Designing a minibinder against the putative deoxyribonuclease YcfH

The target is YcfH from Myxococcota: MGECGLDFARARTPDTRAHQVRVFRAQVELSRTTGLPMSIHCVKAQGPMLEVLRERPTPPSVMHAFSGSAQTACRLVEAGHYISFAANVCVENARKVVEAARAVPDDRLLLETDSPDQTPPGRRPAANEPAFIIDVARRLAELRGVDVAEIATLTRDNGRRVFGIDEPFALHEFDGEDPERSP

The starting design is a 67-residue minibinder: MSAEEQFLASFREERRNVGKDSTRANDLLIEAVDKLEELREQGNSDLARALAKEVVAFRQENPQFLQ

Predicted complex (target, then binder):
């Protein structure tokens, strides 16, 4: 399935937040019905996101471009979910996400490019600021004390595991058809 | 034709007509998922799976679901 989730930096009123939660619940139920993993976007809404995910068992899913605490990441991993890091882990003084990047187990770690699918088009930085997947992989390797090849191997294996049922655009694109973004 | 099969036919028609109206798209999504849950509770898993495939396709056609 495509990206879903909560963005309370965009939804600033109780009514717009409640609407986001209602839509997110619907997408969780779609995931439960289909067995398809979600790519979950969460900005300033970790509490509400965890509440919705706890209401019913969900297929293991991906926390897209994770920006929460190590504690939140560990709770999501305990529920079977994967934590994906993007360019935000490369930002200087990003203590919270760096601590999360150190804390996520090897078998739940993912990485991703800073693609248009992760943010609305009108909010995307100019094209001269894309985060390259290599830069993210190198940062994760540095933070975890391993080489880049190990990060590439374990994130590829994790991606294959979470997307074991083919989604047309996600897993096969990373593994076979567009390798310039994989380590 | 059952009421559930009639819902699926109506969903296909509304899906074709939603255009770029994100509010209408989100409301249709919620309505379709409510029907999915109902079908699963009734044990009608074949129709639930068919509707779920249609809803996934609808999601891919309308990638902007956040307001």
């Amino acid at each position: 399935m495509g990206e879903c989730g909560l963005d309370f930096a965009r939804a600033r009123t109780p009514d717009t937040r409640a609407h986001q939660v209602r839509v997110f619940r619907a997408q969780v139920e779609l995931s439960r019905t289909t067995g398809l993993p979600m790519s979950i976007h969460c900005v300033k809404a970790q509490g509400p996101m965890l509440e919705v995910l706890r209401e019913r068992p969900t297929p293991p899913s991906v926390m897209h471009a994770f920006s929460g605490s190590a504690q939140t990441a560990c709770r999501l991993v305990e529920a079977g979910h994967y934590i994906s890091f993007a360019a935000n882990v490369c930002v200087e003084n990003a203590r919270k996400v760096v601590e999360a990047a150190r804390a996520v187990p090897d078998d739940r770690l993912l990485l991703e490019t800073d693609s248009p699918d992760q943010t609305p088009p009108g909010r995307r930085p100019a094209a001269n600021e894309p985060a390259f997947i290599i830069d993210v992989a190198r940062r994760l390797a540095e933070l975890r004390g391993v080489d880049v090849a190990e990060i590439a191997t374990l994130t590829r294996d994790n991606g294959r595991r979470v997307f074991g049922i083919d989604e047309p655009f996600a897993l096969h694109e990373f593994d076979g058809e567009d390798p310039e973004r994989s380590p | 034709m059952s009421a559930e099969e009639q819902f699926l036919a109506s969903f296909r028609e509304e899906r074709r007509n939603v255009g770029k109206d994100s509010t209408r798209a989100n409301d249709l999504l919620i309505e379709a998922v409510d029907k999915l849950e109902e079908l699963r509770e009734q044990g009608n898993s074949d129709l639930a799976r068919a509707l779920a495939k249609e809803v996934v396709a609808f999601r891919q056609e309308n990638p902007q679901f956040l307001q």

The site centers on a target helix running through Val23, Ala26, Gln27, Glu29, Leu30 and Thr33. The binder lays its second helix along this stretch, while its third helix reaches target Leu30, Leu36 and the backbone of Glu3. Every structure here, and every gain, loss or lack of change, is computed rather than measured.

The first candidate is Asp27Ser, in the second helix, where the aspartate only grazes target His19. It is predicted to bind worse than the start. The serine finds no lasting partner, although binder Arg59 picks up contact with target Gly2. A shorter, neutral side chain may forfeit a weak attraction to the histidine.

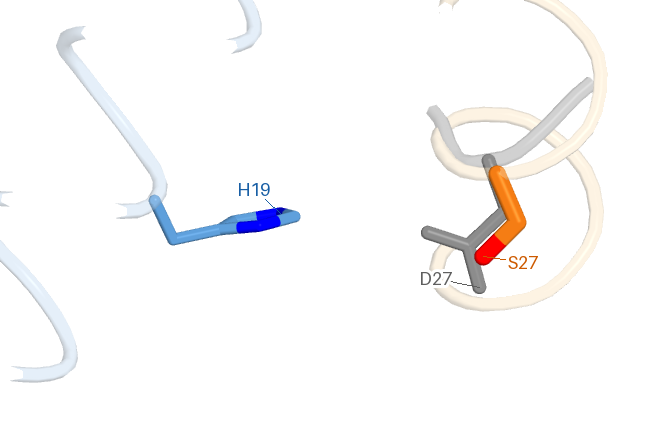
Asp27Ser beside target His19, with the old side chain gray, the new one orange and target residues blue. Throughout, dashed lines are the polar contacts of just the one model drawn; the description keeps to bonds found in a majority of the models.

Next comes Ala50Ile + Leu66Ile. Ala50, in the third helix, has no regular contact with the target, and Leu66, in the tail, brushes target Gly5 and His41. The pair is predicted to strengthen binding and becomes the running best. Ile50 stays out of contact, but Ile66 settles against target Cys4 and Gly5. Binder Arg59 gains a hydrogen bond to the backbone of target Gly2, while binder Arg40 loses both a salt bridge to target Glu29 and its closeness to positively charged target Arg32. A better seated tail is plausible, though neither substitution is tested alone.

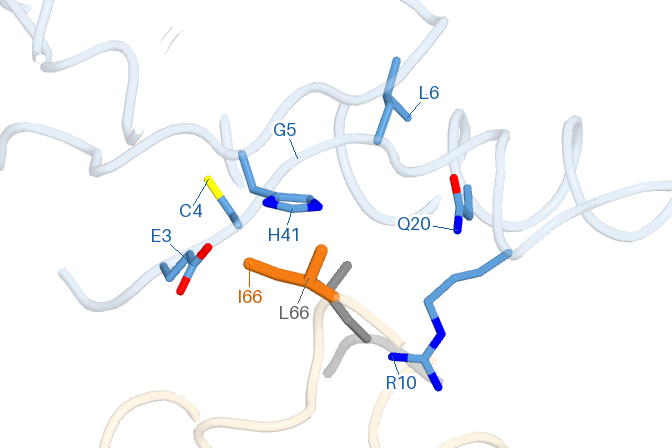
Leu66Ile among target Glu3, Cys4, Gly5, Leu6 and His41.

Ile30Phe + Gln67His changes a second-helix residue resting on target Arg22 and Val23, and the terminal glutamine, which skims target Arg10 and Gln20. This is a poorer predicted binder. Phe30 additionally reaches target His19, His67 holds nothing, and the binder shifts. New contacts form on the third helix, but binder Asn26, Asp27 and Leu29 lose theirs. The bulky ring may lever the second helix out of place.

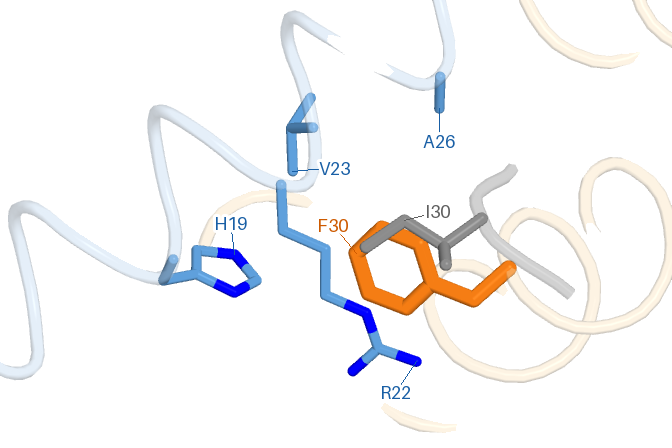
Ile30Phe with target His19, Arg22, Val23 and Ala26.

In Val33Met + Arg49Ala, the valine sits midway along the second helix against target Ala26 and Glu29, and the third-helix arginine has no stable partner. Predicted binding is far weaker, and no reliable arrangement of the complex emerges. Methionine may be too long for the space between the helices, but the loss of arginine could also matter.

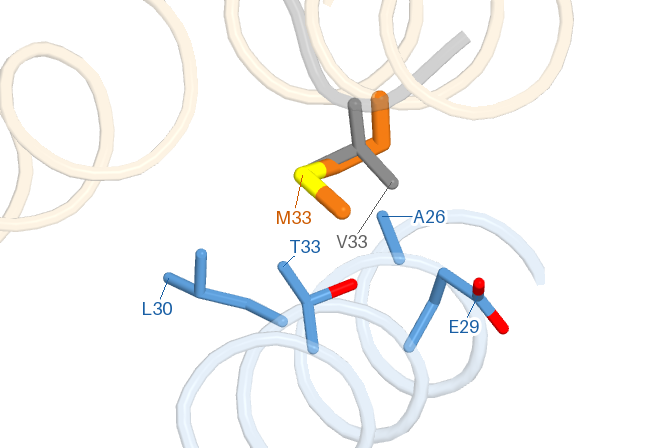
Val33Met with target Ala26, Glu29, Leu30 and Thr33.

Glu37Pro replaces a second-helix glutamate that lies against target Glu29 despite their shared negative charge. It is predicted to weaken binding greatly. Proline hardly reaches Glu29, and binder Asp27, Leu29 and Ile30 lose contacts, though Asn26 and Arg59 gain some. Proline lacks the backbone amide hydrogen that a helix uses, so distortion probably outweighs any relief from repulsion.

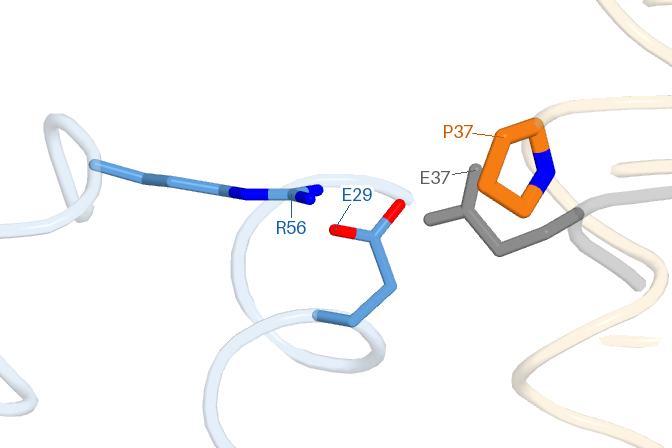
Glu37Pro near target Glu29 and Arg56.

Leu36Arg + Val56Glu alters both contacting helices: binder Leu36 touches target Thr33, and binder Val56 touches target Leu30 and Leu36. The candidate is predicted to bind far worse and cannot be placed with confidence. Burying charges in this largely nonpolar patch is likely costly, although the share of each is unknown.

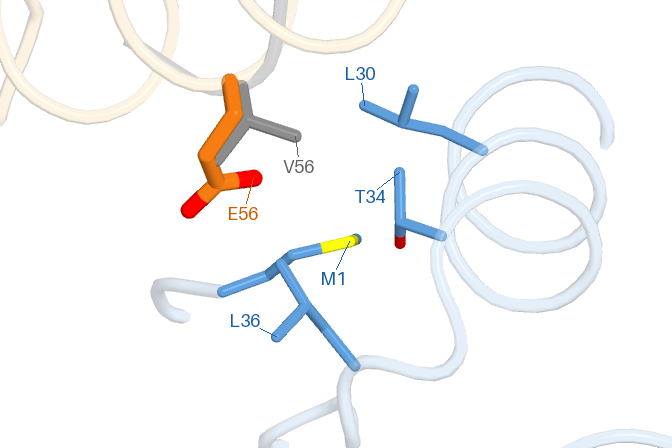
Val56Glu, laid onto the earlier design's pose, with target Met1, Leu30, Thr34 and Leu36.

Asp27Gln revisits the aspartate, which in the running best hydrogen bonds to target His19. The result is a poorer predicted binder, and the glutamine makes no lasting contact. With both a shorter and a longer neutral residue falling behind, the carboxylate seems to suit this histidine.

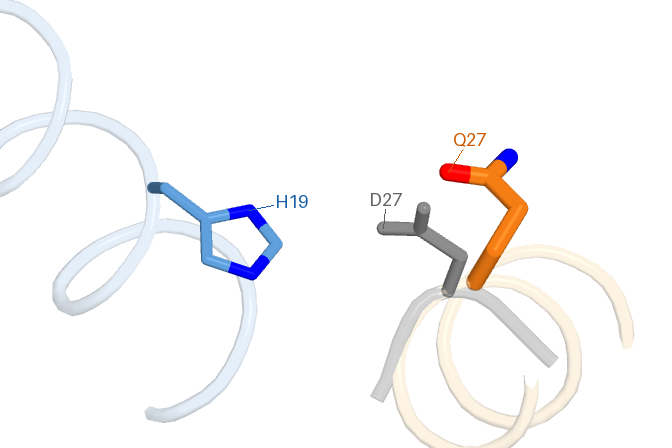
Asp27Gln beside target His19.

Val33Ile adds one carbon to the side chain lying against target Ala26 and Glu29. It is predicted to weaken binding sharply, leaving no trustworthy model of the complex. Since the substitution stands alone, it suggests that this position has little room to spare.

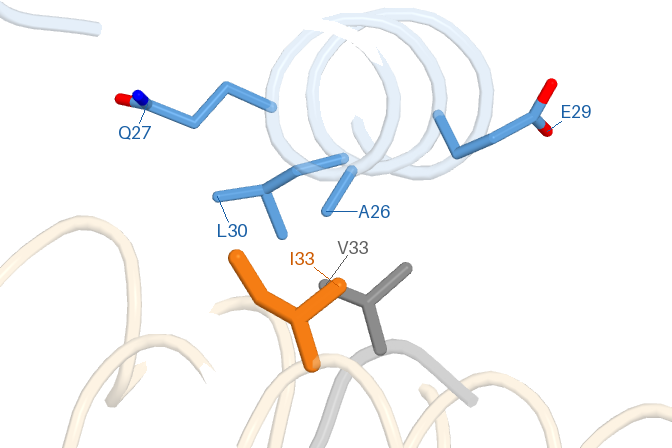
Val33Ile with target Ala26, Gln27, Glu29 and Leu30.

Thr23Arg changes a residue early in the second helix that makes no consistent contact with the target. This candidate is predicted to bind better and is carried forward. Arg23 lies against target His19 and hydrogen bonds to it, while binder Arg59 loses its packing against target Gly2. Arginine's length probably bridges a gap that threonine cannot.

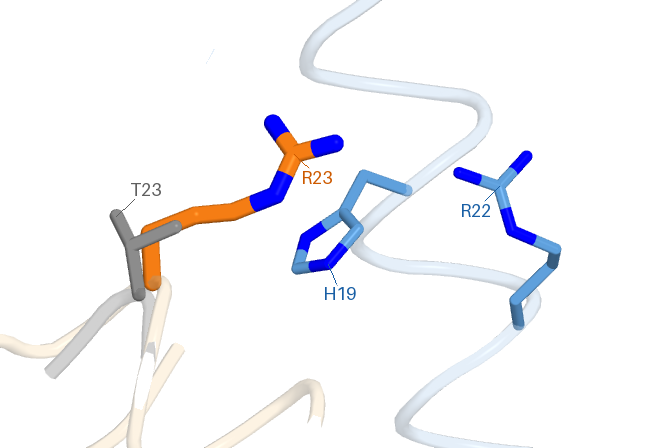
Thr23Arg with target His19 and Arg22.

Ile30Val + Pro63Ala trims the residue on target Arg22 and Val23 and replaces a third-helix proline that has no target partner. It is a better predicted binder and becomes the running best. The binder shifts, Val30 keeps only the Val23 contact, and Ala63 remains unengaged. The contacts do not explain the gain. Valine may allow a better seating, or alanine may steady the helix leading into the tail.

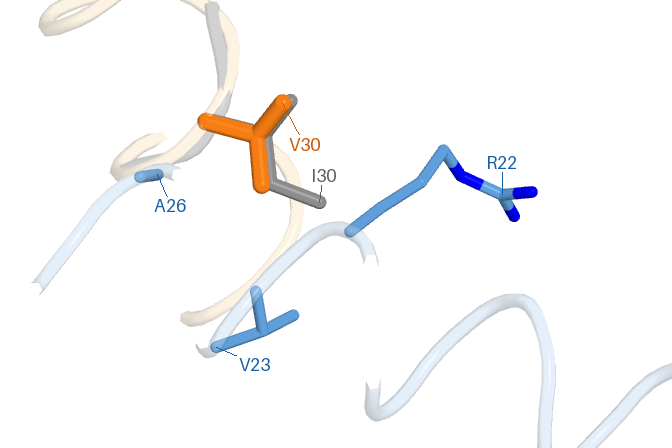
Ile30Val, with the old binder laid onto the new pose, near target Arg22, Val23 and Ala26.

Arg40Ile falls late in the second helix, where the arginine leans on target Thr33. Predicted binding is essentially unchanged, so arginine stays. Isoleucine keeps Thr33 and adds target Phe174, suggesting that a charge is not essential here and that extra nonpolar contact brings little net benefit.

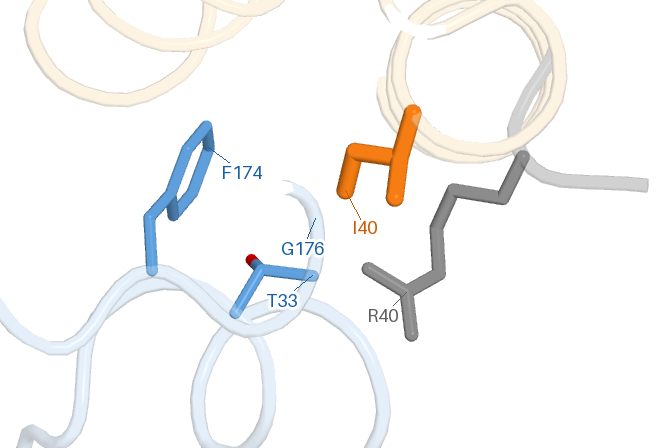
Arg40Ile with target Thr33, Phe174 and Gly176.

Val33Ile + Glu37Asp changes the valine on target Ala26 and Glu29 together with the glutamate, which touches Glu29 and forms a salt bridge with target Arg56. The pair is predicted to weaken binding. Ile33 meets target Ala26, Gln27 and Leu30, while binder Val56 loses Leu30. Asp37 gives up the salt bridge yet stays near the negative Glu29. Both crowding, as suspected for Val33Ile alone, and the shorter acid may contribute.

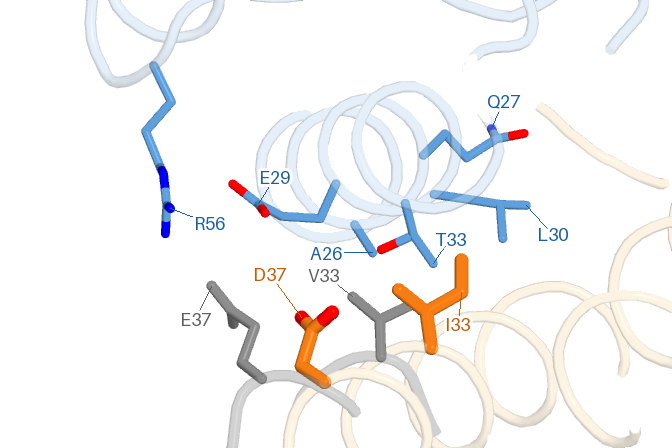
Val33Ile + Glu37Asp with target Ala26, Gln27, Glu29, Leu30 and Arg56.

Leu29Tyr + Leu36Ile replaces second-helix leucines that rest on target Gln27 and Thr33, respectively. This is a much poorer predicted binder, with no dependable bound structure. The tyrosine ring may not fit, or isoleucine's branching near the backbone may disturb the packing.

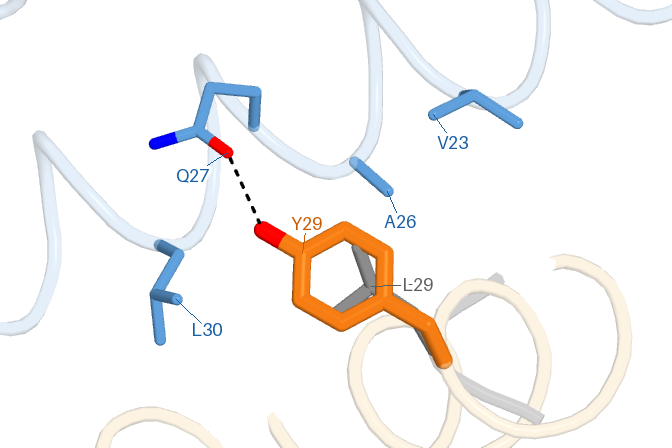
Leu29Tyr with target Val23, Ala26, Gln27 and Leu30.

In Asn26His + Lys53Ala, the second-helix asparagine touches target Val23 and the third-helix lysine lies on target Phe174. The candidate is predicted to bind worse. His26 keeps Val23 and hydrogen bonds to target His19, but binder Asp27 loses its own bond to that histidine, and Ala53 no longer reaches Phe174. The new bond appears merely to replace an old one while packing is lost.

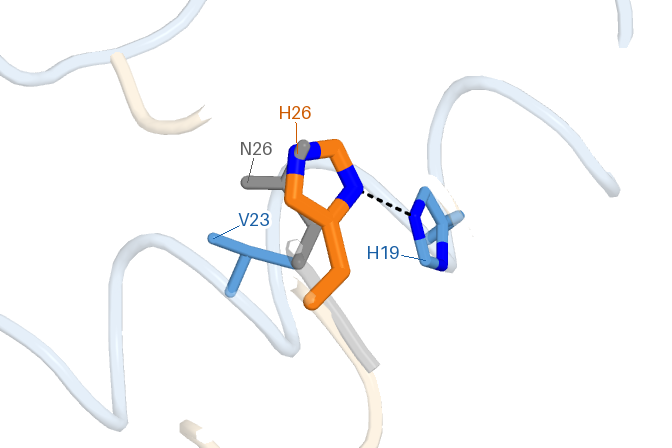
Asn26His with target His19 and Val23.

Val30Ile + Gln67Leu restores isoleucine over target Val23 and changes the terminal glutamine, which now touches target Gln20 and Val23 and hydrogen bonds to the backbone of Gly5 and Gln20. Predicted binding stays about level, and the running best is kept. Ile30 regains target Arg22. Leu67 retains the packing and loses those hydrogen bonds, but its backbone bonds to target Gln27. Gains and losses may cancel.

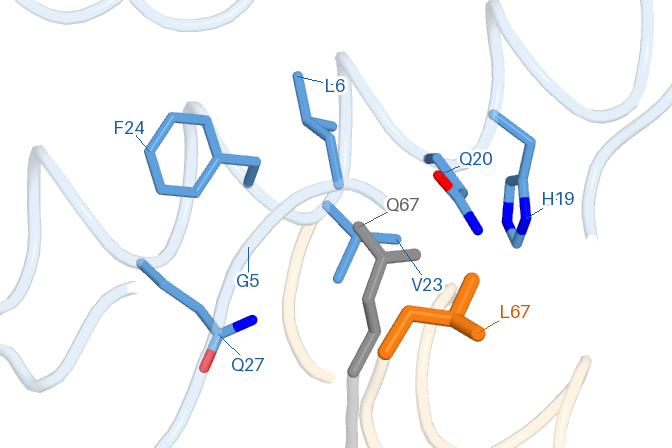
Gln67Leu among target Gly5, Gln20, Val23 and Gln27.

Leu29Gln puts a polar side chain of similar size where leucine lies against target Gln27. It is predicted to bind far worse, and the binder has no convincing placement. Together with the tyrosine candidate, this suggests that the position needs both leucine's nonpolar character and its moderate bulk.

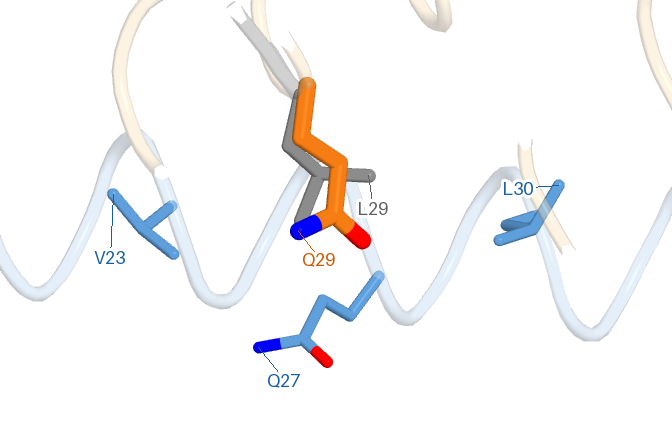
Leu29Gln, laid onto the earlier design's pose, with target Val23, Gln27 and Leu30.

The best design overall carries Thr23Arg + Ile30Val + Ala50Ile + Pro63Ala + Leu66Ile. It is predicted to bind far better than the start, with a confidently modelled interface.

Its sequence is: MSAEEQFLASFREERRNVGKDSRRANDLLVEAVDKLEELREQGNSDLARILAKEVVAFRQENAQFIQ

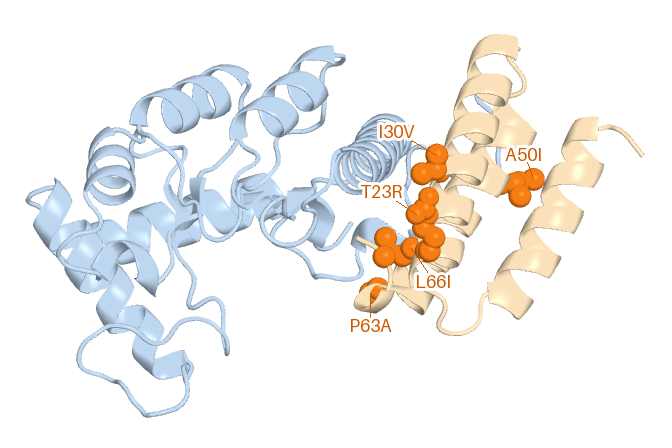
The whole final complex, with the target pale blue, the binder pale orange and side chains that differ from the start as orange spheres.

The predictions favor a closely fitted aliphatic core along the target helix: binder Leu29 on target Gln27, Val33 on Ala26 and Glu29, Leu36 on Thr33, and Val55 and Val56 on Leu30. Valine is preferred at position 33, while position 30, over target Val23, appears to accept valine or isoleucine.

Around that core, they favor polar side chains of suitable reach: binder Arg23 and Asp27 on target His19, Glu37 on target Arg56, and Arg59 on target Gln27 and the Glu3 backbone. Binder Ile50, Ala63 and Ile66 belong to favored pairs, with their separate contributions unknown, and positions 40 and 67 seem more tolerant. The changes to avoid are added bulk, charge or polarity in the core, proline within the second helix, and loss of the aspartate facing His19.